Side-chain swaps in a minibinder against a Caldisphaera transcriptional regulator

The target, a Caldisphaera transcriptional regulator or possibly one domain of it: MSTIIKDILVYFEEQGPMSPGDVAQKLNVPRYKVLATIQCLSELGFLESLYSRGSYKIYQISLLGKNALERLKSEESLRDILEESLMNENLLKNNEKGKAEA

The starting binder, 92 residues long: MKLSEYKKELKKLLKAFKKAVKEENGNPEVVETLDDALKYLDDDDDDDEEFISLATLMGFFLMYILKDKNPDFKKLFDQFIEIEDEIEKDIA

The site centered on a hydrophobic patch formed by the target's helices, including Ile5, Cys40, Leu41, Leu44 and Leu82. Around it lay the target's Tyr32, Lys33, Glu43 and Arg79. The binder laid its third helix across the patch, with its second and fourth helices meeting the edges.

Every effect on binding described here was calculated from a modelled structure, and nothing was measured. Each candidate carried swaps in the parent sequence, meaning the best binder up to that point.

Phe60Leu+Phe61Tyr lowered predicted affinity. On the binder's third helix, Phe60 had rested against target Arg79, Leu82 and Glu83, and Phe61 against target Cys40 and Glu43. The candidate could not be placed reliably on the target, and the two effects could not be separated.

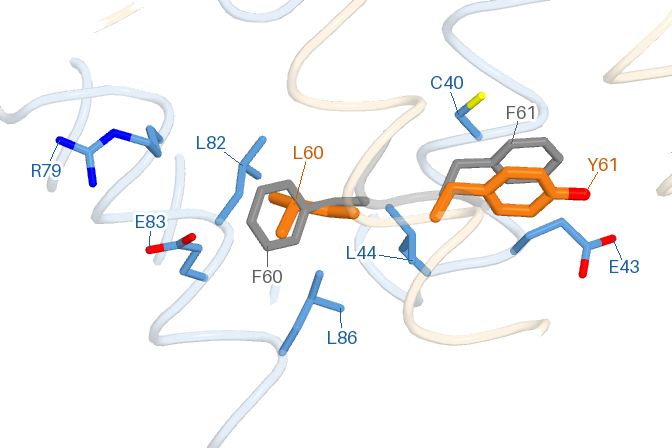
Phe60Leu+Phe61Tyr is shown with old side chains in gray, new ones in orange, and target residues including Cys40, Glu43 and Leu82 in blue. The close-ups each come from a single predicted structure, whose polar contacts are dashed; some don't hold up in repeat predictions, and the text doesn't count them.

With Phe61Ala, predicted affinity was far lower. Alanine removed the ring that had covered target Cys40 and Glu43, and no dependable binding arrangement emerged. A methyl group was probably too small to fill that space.

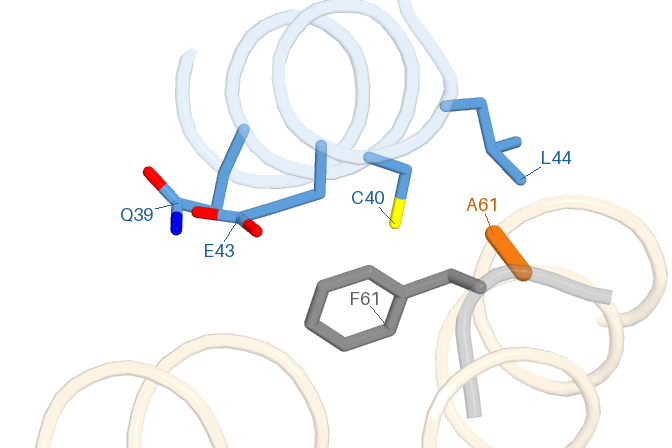
Phe61Ala is overlaid on the parent's pose beside target Gln39, Cys40, Glu43 and Leu44.

Phe60Leu alone also gave far lower predicted affinity, with an uncertain pose. Leucine is hydrophobic, but it apparently could not replace a broad aromatic face against target Arg79, Leu82 and Glu83. The loss had been milder alongside Phe61Tyr, hinting that the tyrosine helped.

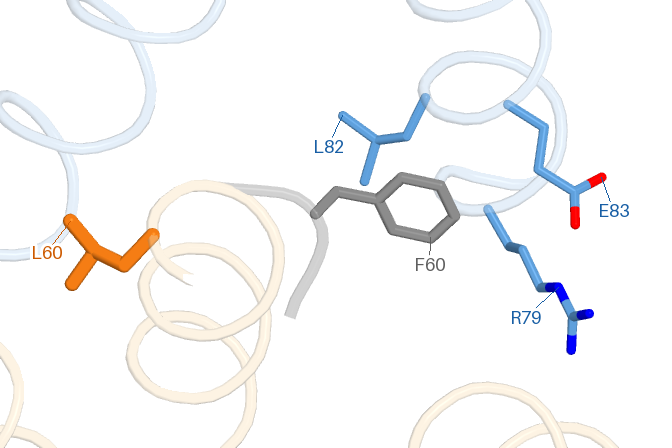
Phe60Leu is laid onto the parent's pose near target Arg79, Leu82 and Glu83.

Predicted affinity fell sharply with Gly26Asn+Ile81Ala. Binder Gly26 sat in a loop without lasting target contact, while Ile81, on the fourth helix, leaned on target Arg79. The new complex was poorly defined, and either reduced loop flexibility or lost packing could have been responsible.

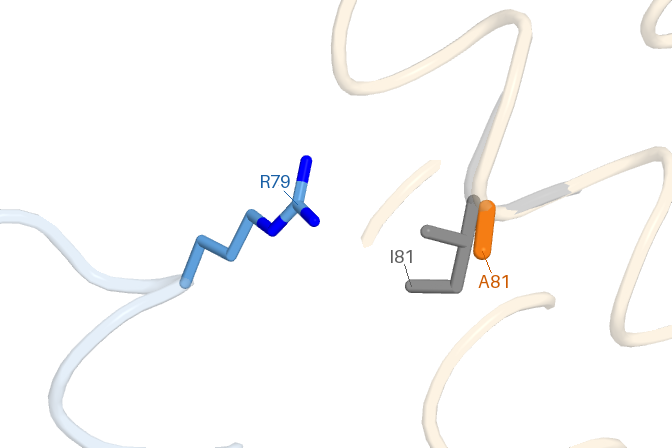
Ile81Ala is overlaid on the parent's pose next to target Arg79.

Asp46Lys left predicted affinity far lower. The binder's loop aspartate had formed a salt bridge with target Lys33, so the swap put a positive charge near another. Repulsion was a plausible cause, although there was no trustworthy pose to confirm it.

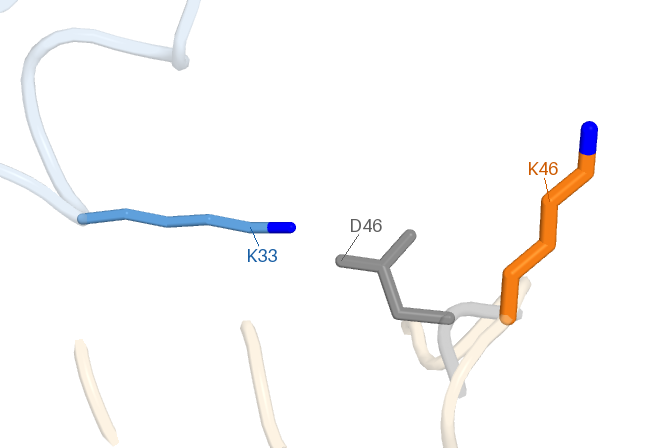
Asp46Lys is superimposed on the parent's pose beside target Lys33.

The candidate Glu29Asn+Lys39Asn had much lower predicted affinity. On the binder's second helix, Glu29 had paired with target Lys57 while lying near the like-charged target Glu43, and Lys39 had rested on target Tyr32. Short, neutral asparagines may have given up both favorable contacts, but the placement was too uncertain to tell.

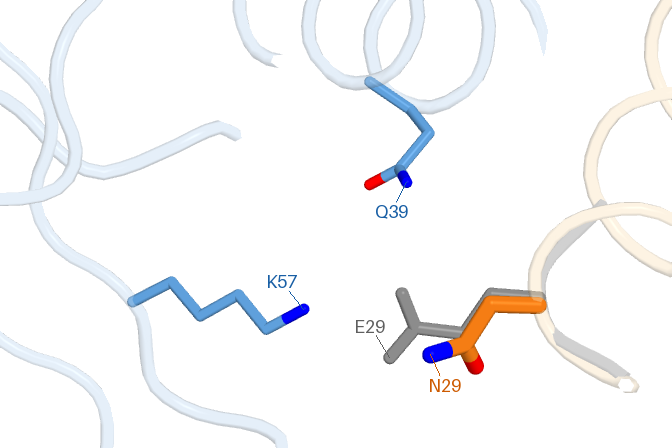
Glu29Asn is laid onto the parent's pose with target Gln39 and Lys57.

Thr33Leu+Phe60Leu brought a steep drop in predicted affinity and no settled pose. Thr33, on the binder's second helix, had touched target Ala36. Because Phe60Leu was very damaging alone, this said little about leucine at position 33.

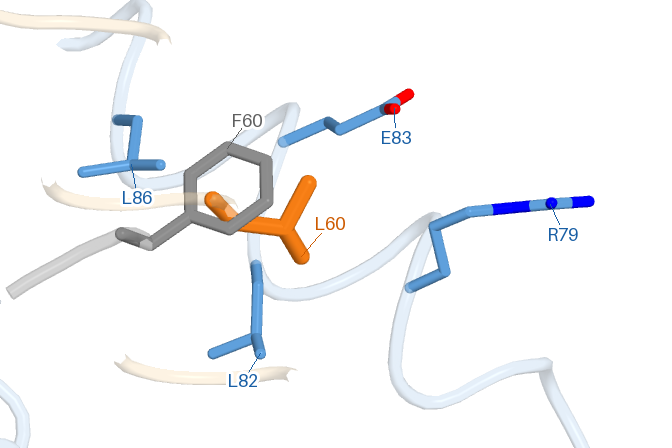
Phe60Leu appears with target Arg79, Leu82, Glu83 and Leu86.

For Asp47Tyr, predicted affinity was far lower. This binder loop residue had no consistent partner on the target, and the candidate had no reliable pose. The contacts did not explain the loss.

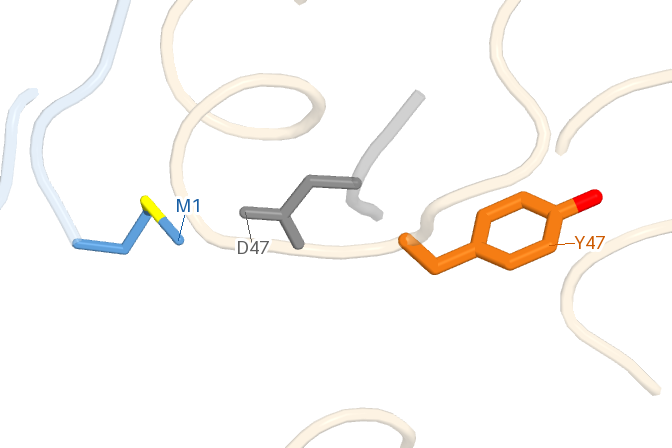
Asp47Tyr is overlaid on the parent's pose near target Met1.

Phe61Tyr+Tyr64Arg gave higher predicted affinity and became the parent sequence. Binder Tyr61 kept an aromatic ring against target Cys40 and Glu43. One turn along the third helix, Tyr64 had touched target Leu44, Ser85 and Leu86, hydrogen bonding to the backbone of the latter two. Binder Arg64 still lay against target Leu44, but now also met target Glu43, hydrogen bonded to its backbone and formed a salt bridge with target Glu89.

Elsewhere, binder Asp36 reached target Leu35, binder Phe60 reached target Leu44, and binder Glu84 paired with target Arg79. Arginine's long stem and positive tip plausibly suited a hydrophobic edge flanked by acids, though the gain belonged to the pair of swaps.

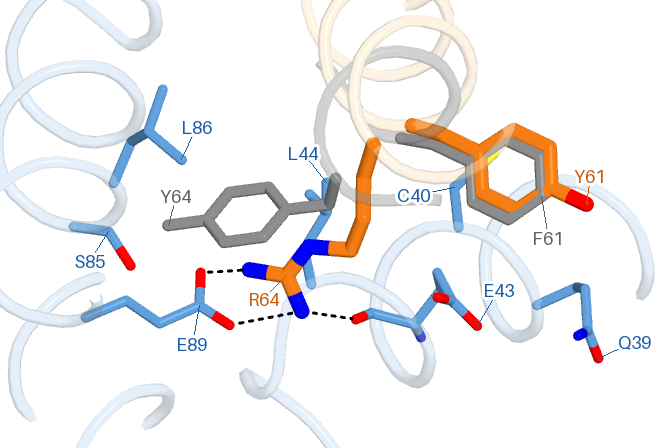
Phe61Tyr+Tyr64Arg is shown among target residues including Cys40, Glu43, Leu44 and Glu89.

Against this new parent, Leu57Phe had far lower predicted affinity. Leu57, in the middle of the binder's third helix, had nestled among target Ile5, Thr37, Cys40, Leu41, Leu44 and Leu82. The candidate found no convincing fit, suggesting that this pocket could not take a larger, rigid ring.

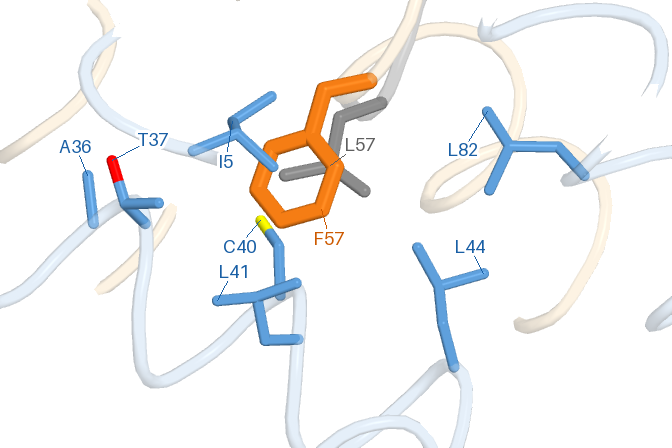
Leu57Phe is shown with target residues including Ile5, Thr37, Cys40, Leu41 and Leu82.

Asp36Met left predicted affinity about the same and was not kept. From the binder's second helix, both side chains touched target Tyr32, Leu35 and Ala36. Any benefit from added hydrophobicity may have been offset as binder Leu57 lost touch with target Leu82, and binder Phe60 with target Arg79.

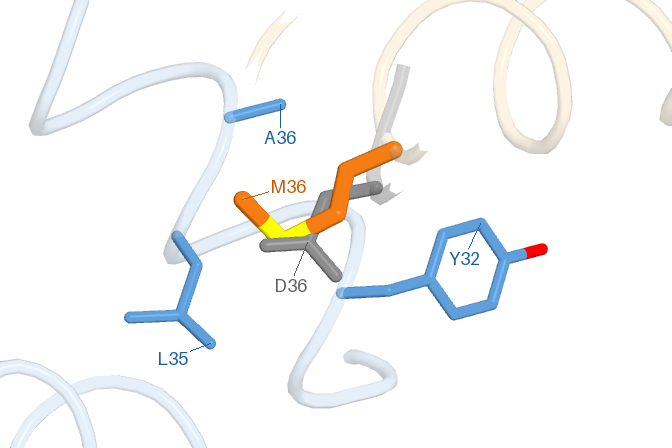
Asp36Met sits beside target Tyr32, Leu35 and Ala36.

Thr33Asp+Lys39Gln sent predicted affinity much lower. In the parent sequence, Thr33 now lay against target Gln39, and Lys39 still met target Tyr32. Adding an acid and removing a base made the binder's second helix more negative, but without a credible pose neither swap could be singled out.

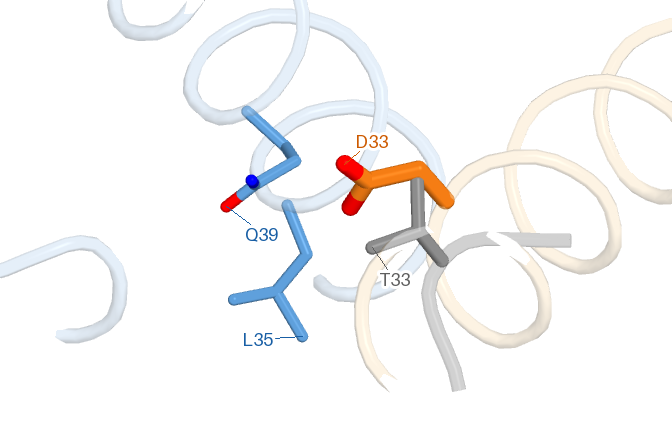
Thr33Asp is superimposed on the parent's pose near target Leu35 and Gln39.

Predicted affinity was far lower with Leu57Arg, and the binder's position became uncertain. Burying a charge in the target's mostly nonpolar pocket was probably too costly.

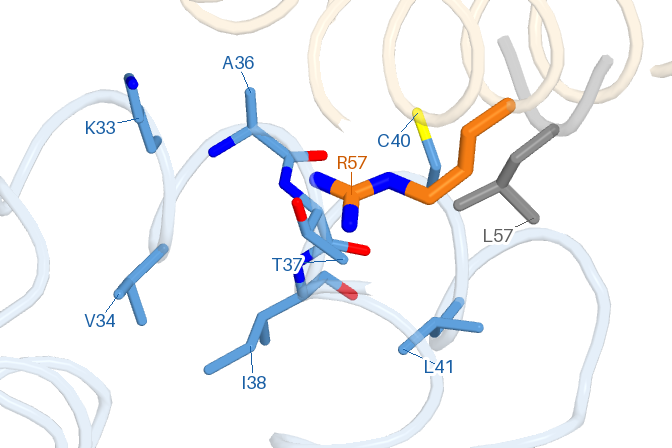
Leu57Arg is laid onto the parent's pose beside target residues including Thr37, Cys40 and Leu41.

Lys39Val+Leu57Met came out lower in predicted affinity. Binder Val39 still touched target Tyr32. Binder Met57 stayed against target Ile5, Thr37, Cys40 and Leu41 but missed Leu44 and Leu82. Binder Phe60 also parted from target Leu44, and binder Arg64 lost its packing against target Glu43. Unbranched methionine may have filled the pocket less well than leucine, although valine could have contributed to the loss.

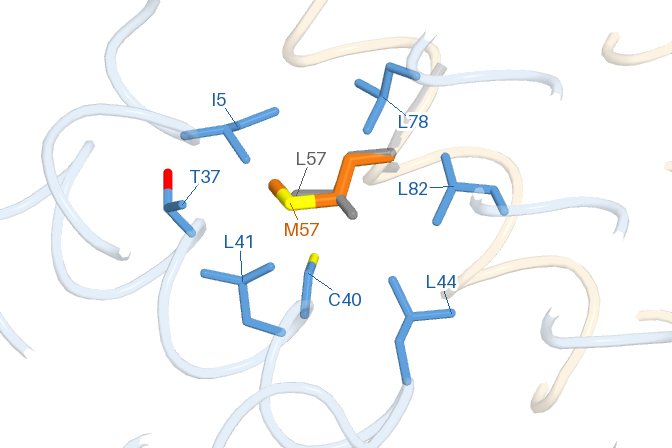
Leu57Met appears among target residues including Ile5, Cys40, Leu41, Leu44 and Leu82.

With Glu50Asp, predicted affinity was essentially unchanged, so the parent sequence stood. The shorter acid on the binder's third helix lost contact with target Thr3, but still touched target Ile4 and hydrogen bonded to its backbone. That preserved interaction may have been the one that mattered.

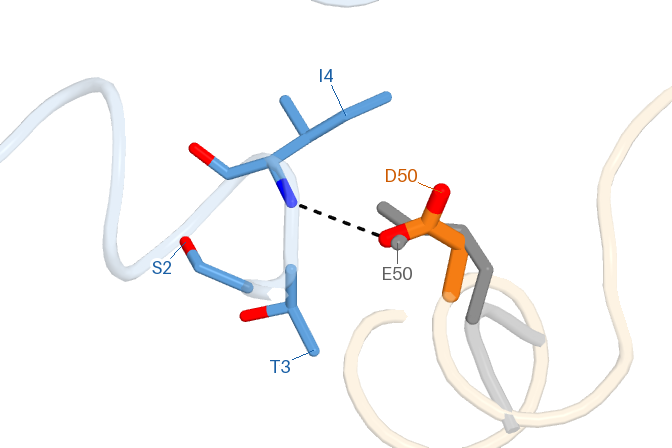
Glu50Asp is shown next to target Ser2, Thr3 and Ile4.

Asp46Thr raised predicted affinity and was carried forward. In the parent sequence, the loop aspartate no longer held a steady salt bridge, and threonine only grazed target Lys33. The larger changes lay elsewhere. Binder Tyr61 gained contact with target Gln39, and binder Asp36 lost target Leu35. Target Arg79 gave up binder Ile81 and its salt bridge with binder Glu84, instead packing and pairing with binder Glu88. A small neutral residue seemed to suit this loop where lysine had not, but its own contacts did not explain the gain.

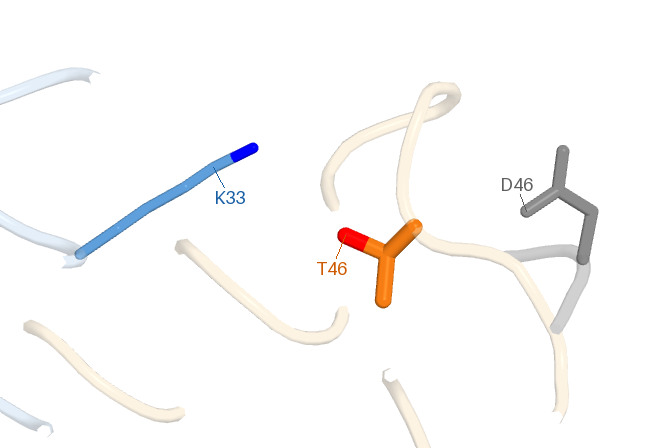
Asp46Thr is shown near target Lys33, with the old binder laid onto the new pose.

Lys39Met produced higher predicted affinity and joined the parent sequence. Both side chains rested on target Tyr32, while binder Glu88 lost its packing against target Arg79 but kept the salt bridge. Methionine probably offered the ring a long, flexible surface without lysine's charge. Asparagine, glutamine and valine are more polar or shorter, but had been tried here only alongside other swaps.

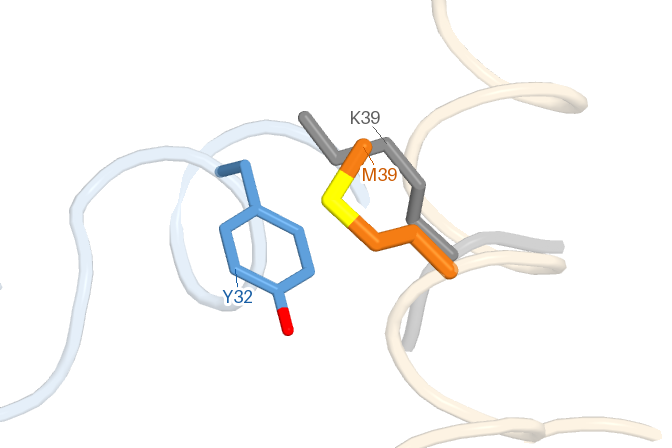
Lys39Met is shown beside target Tyr32.

The best design overall was Lys39Met+Asp46Thr+Phe61Tyr+Tyr64Arg, with a confidently modelled interface and far higher predicted affinity than the start.

Its sequence: MKLSEYKKELKKLLKAFKKAVKEENGNPEVVETLDDALMYLDDDDTDDEEFISLATLMGFYLMRILKDKNPDFKKLFDQFIEIEDEIEKDIA

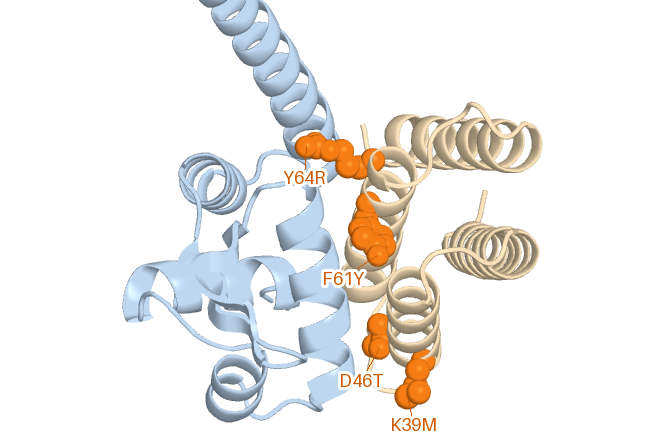
The whole final complex shows the target in pale blue and the binder in pale orange, with the swapped side chains as orange spheres.

The predictions favored a binder anchored by its third helix, with leucine at 57 in the hydrophobic pocket, phenylalanine at 60 against target Arg79 and Leu82, and an aromatic ring at 61 over target Cys40 and Glu43. Tyrosine there did well together with arginine at 64, which reached target Glu89. At the rim, they favored methionine at binder position 39 against target Tyr32 and neutral threonine at binder position 46. The best model also kept binder acids facing the target's Lys33, Lys57, Arg79 and Ile4 backbone.

The predictions argued against a ring or a positive charge at binder position 57, smaller side chains at 60 or 61, lysine at 46 and tyrosine at 47.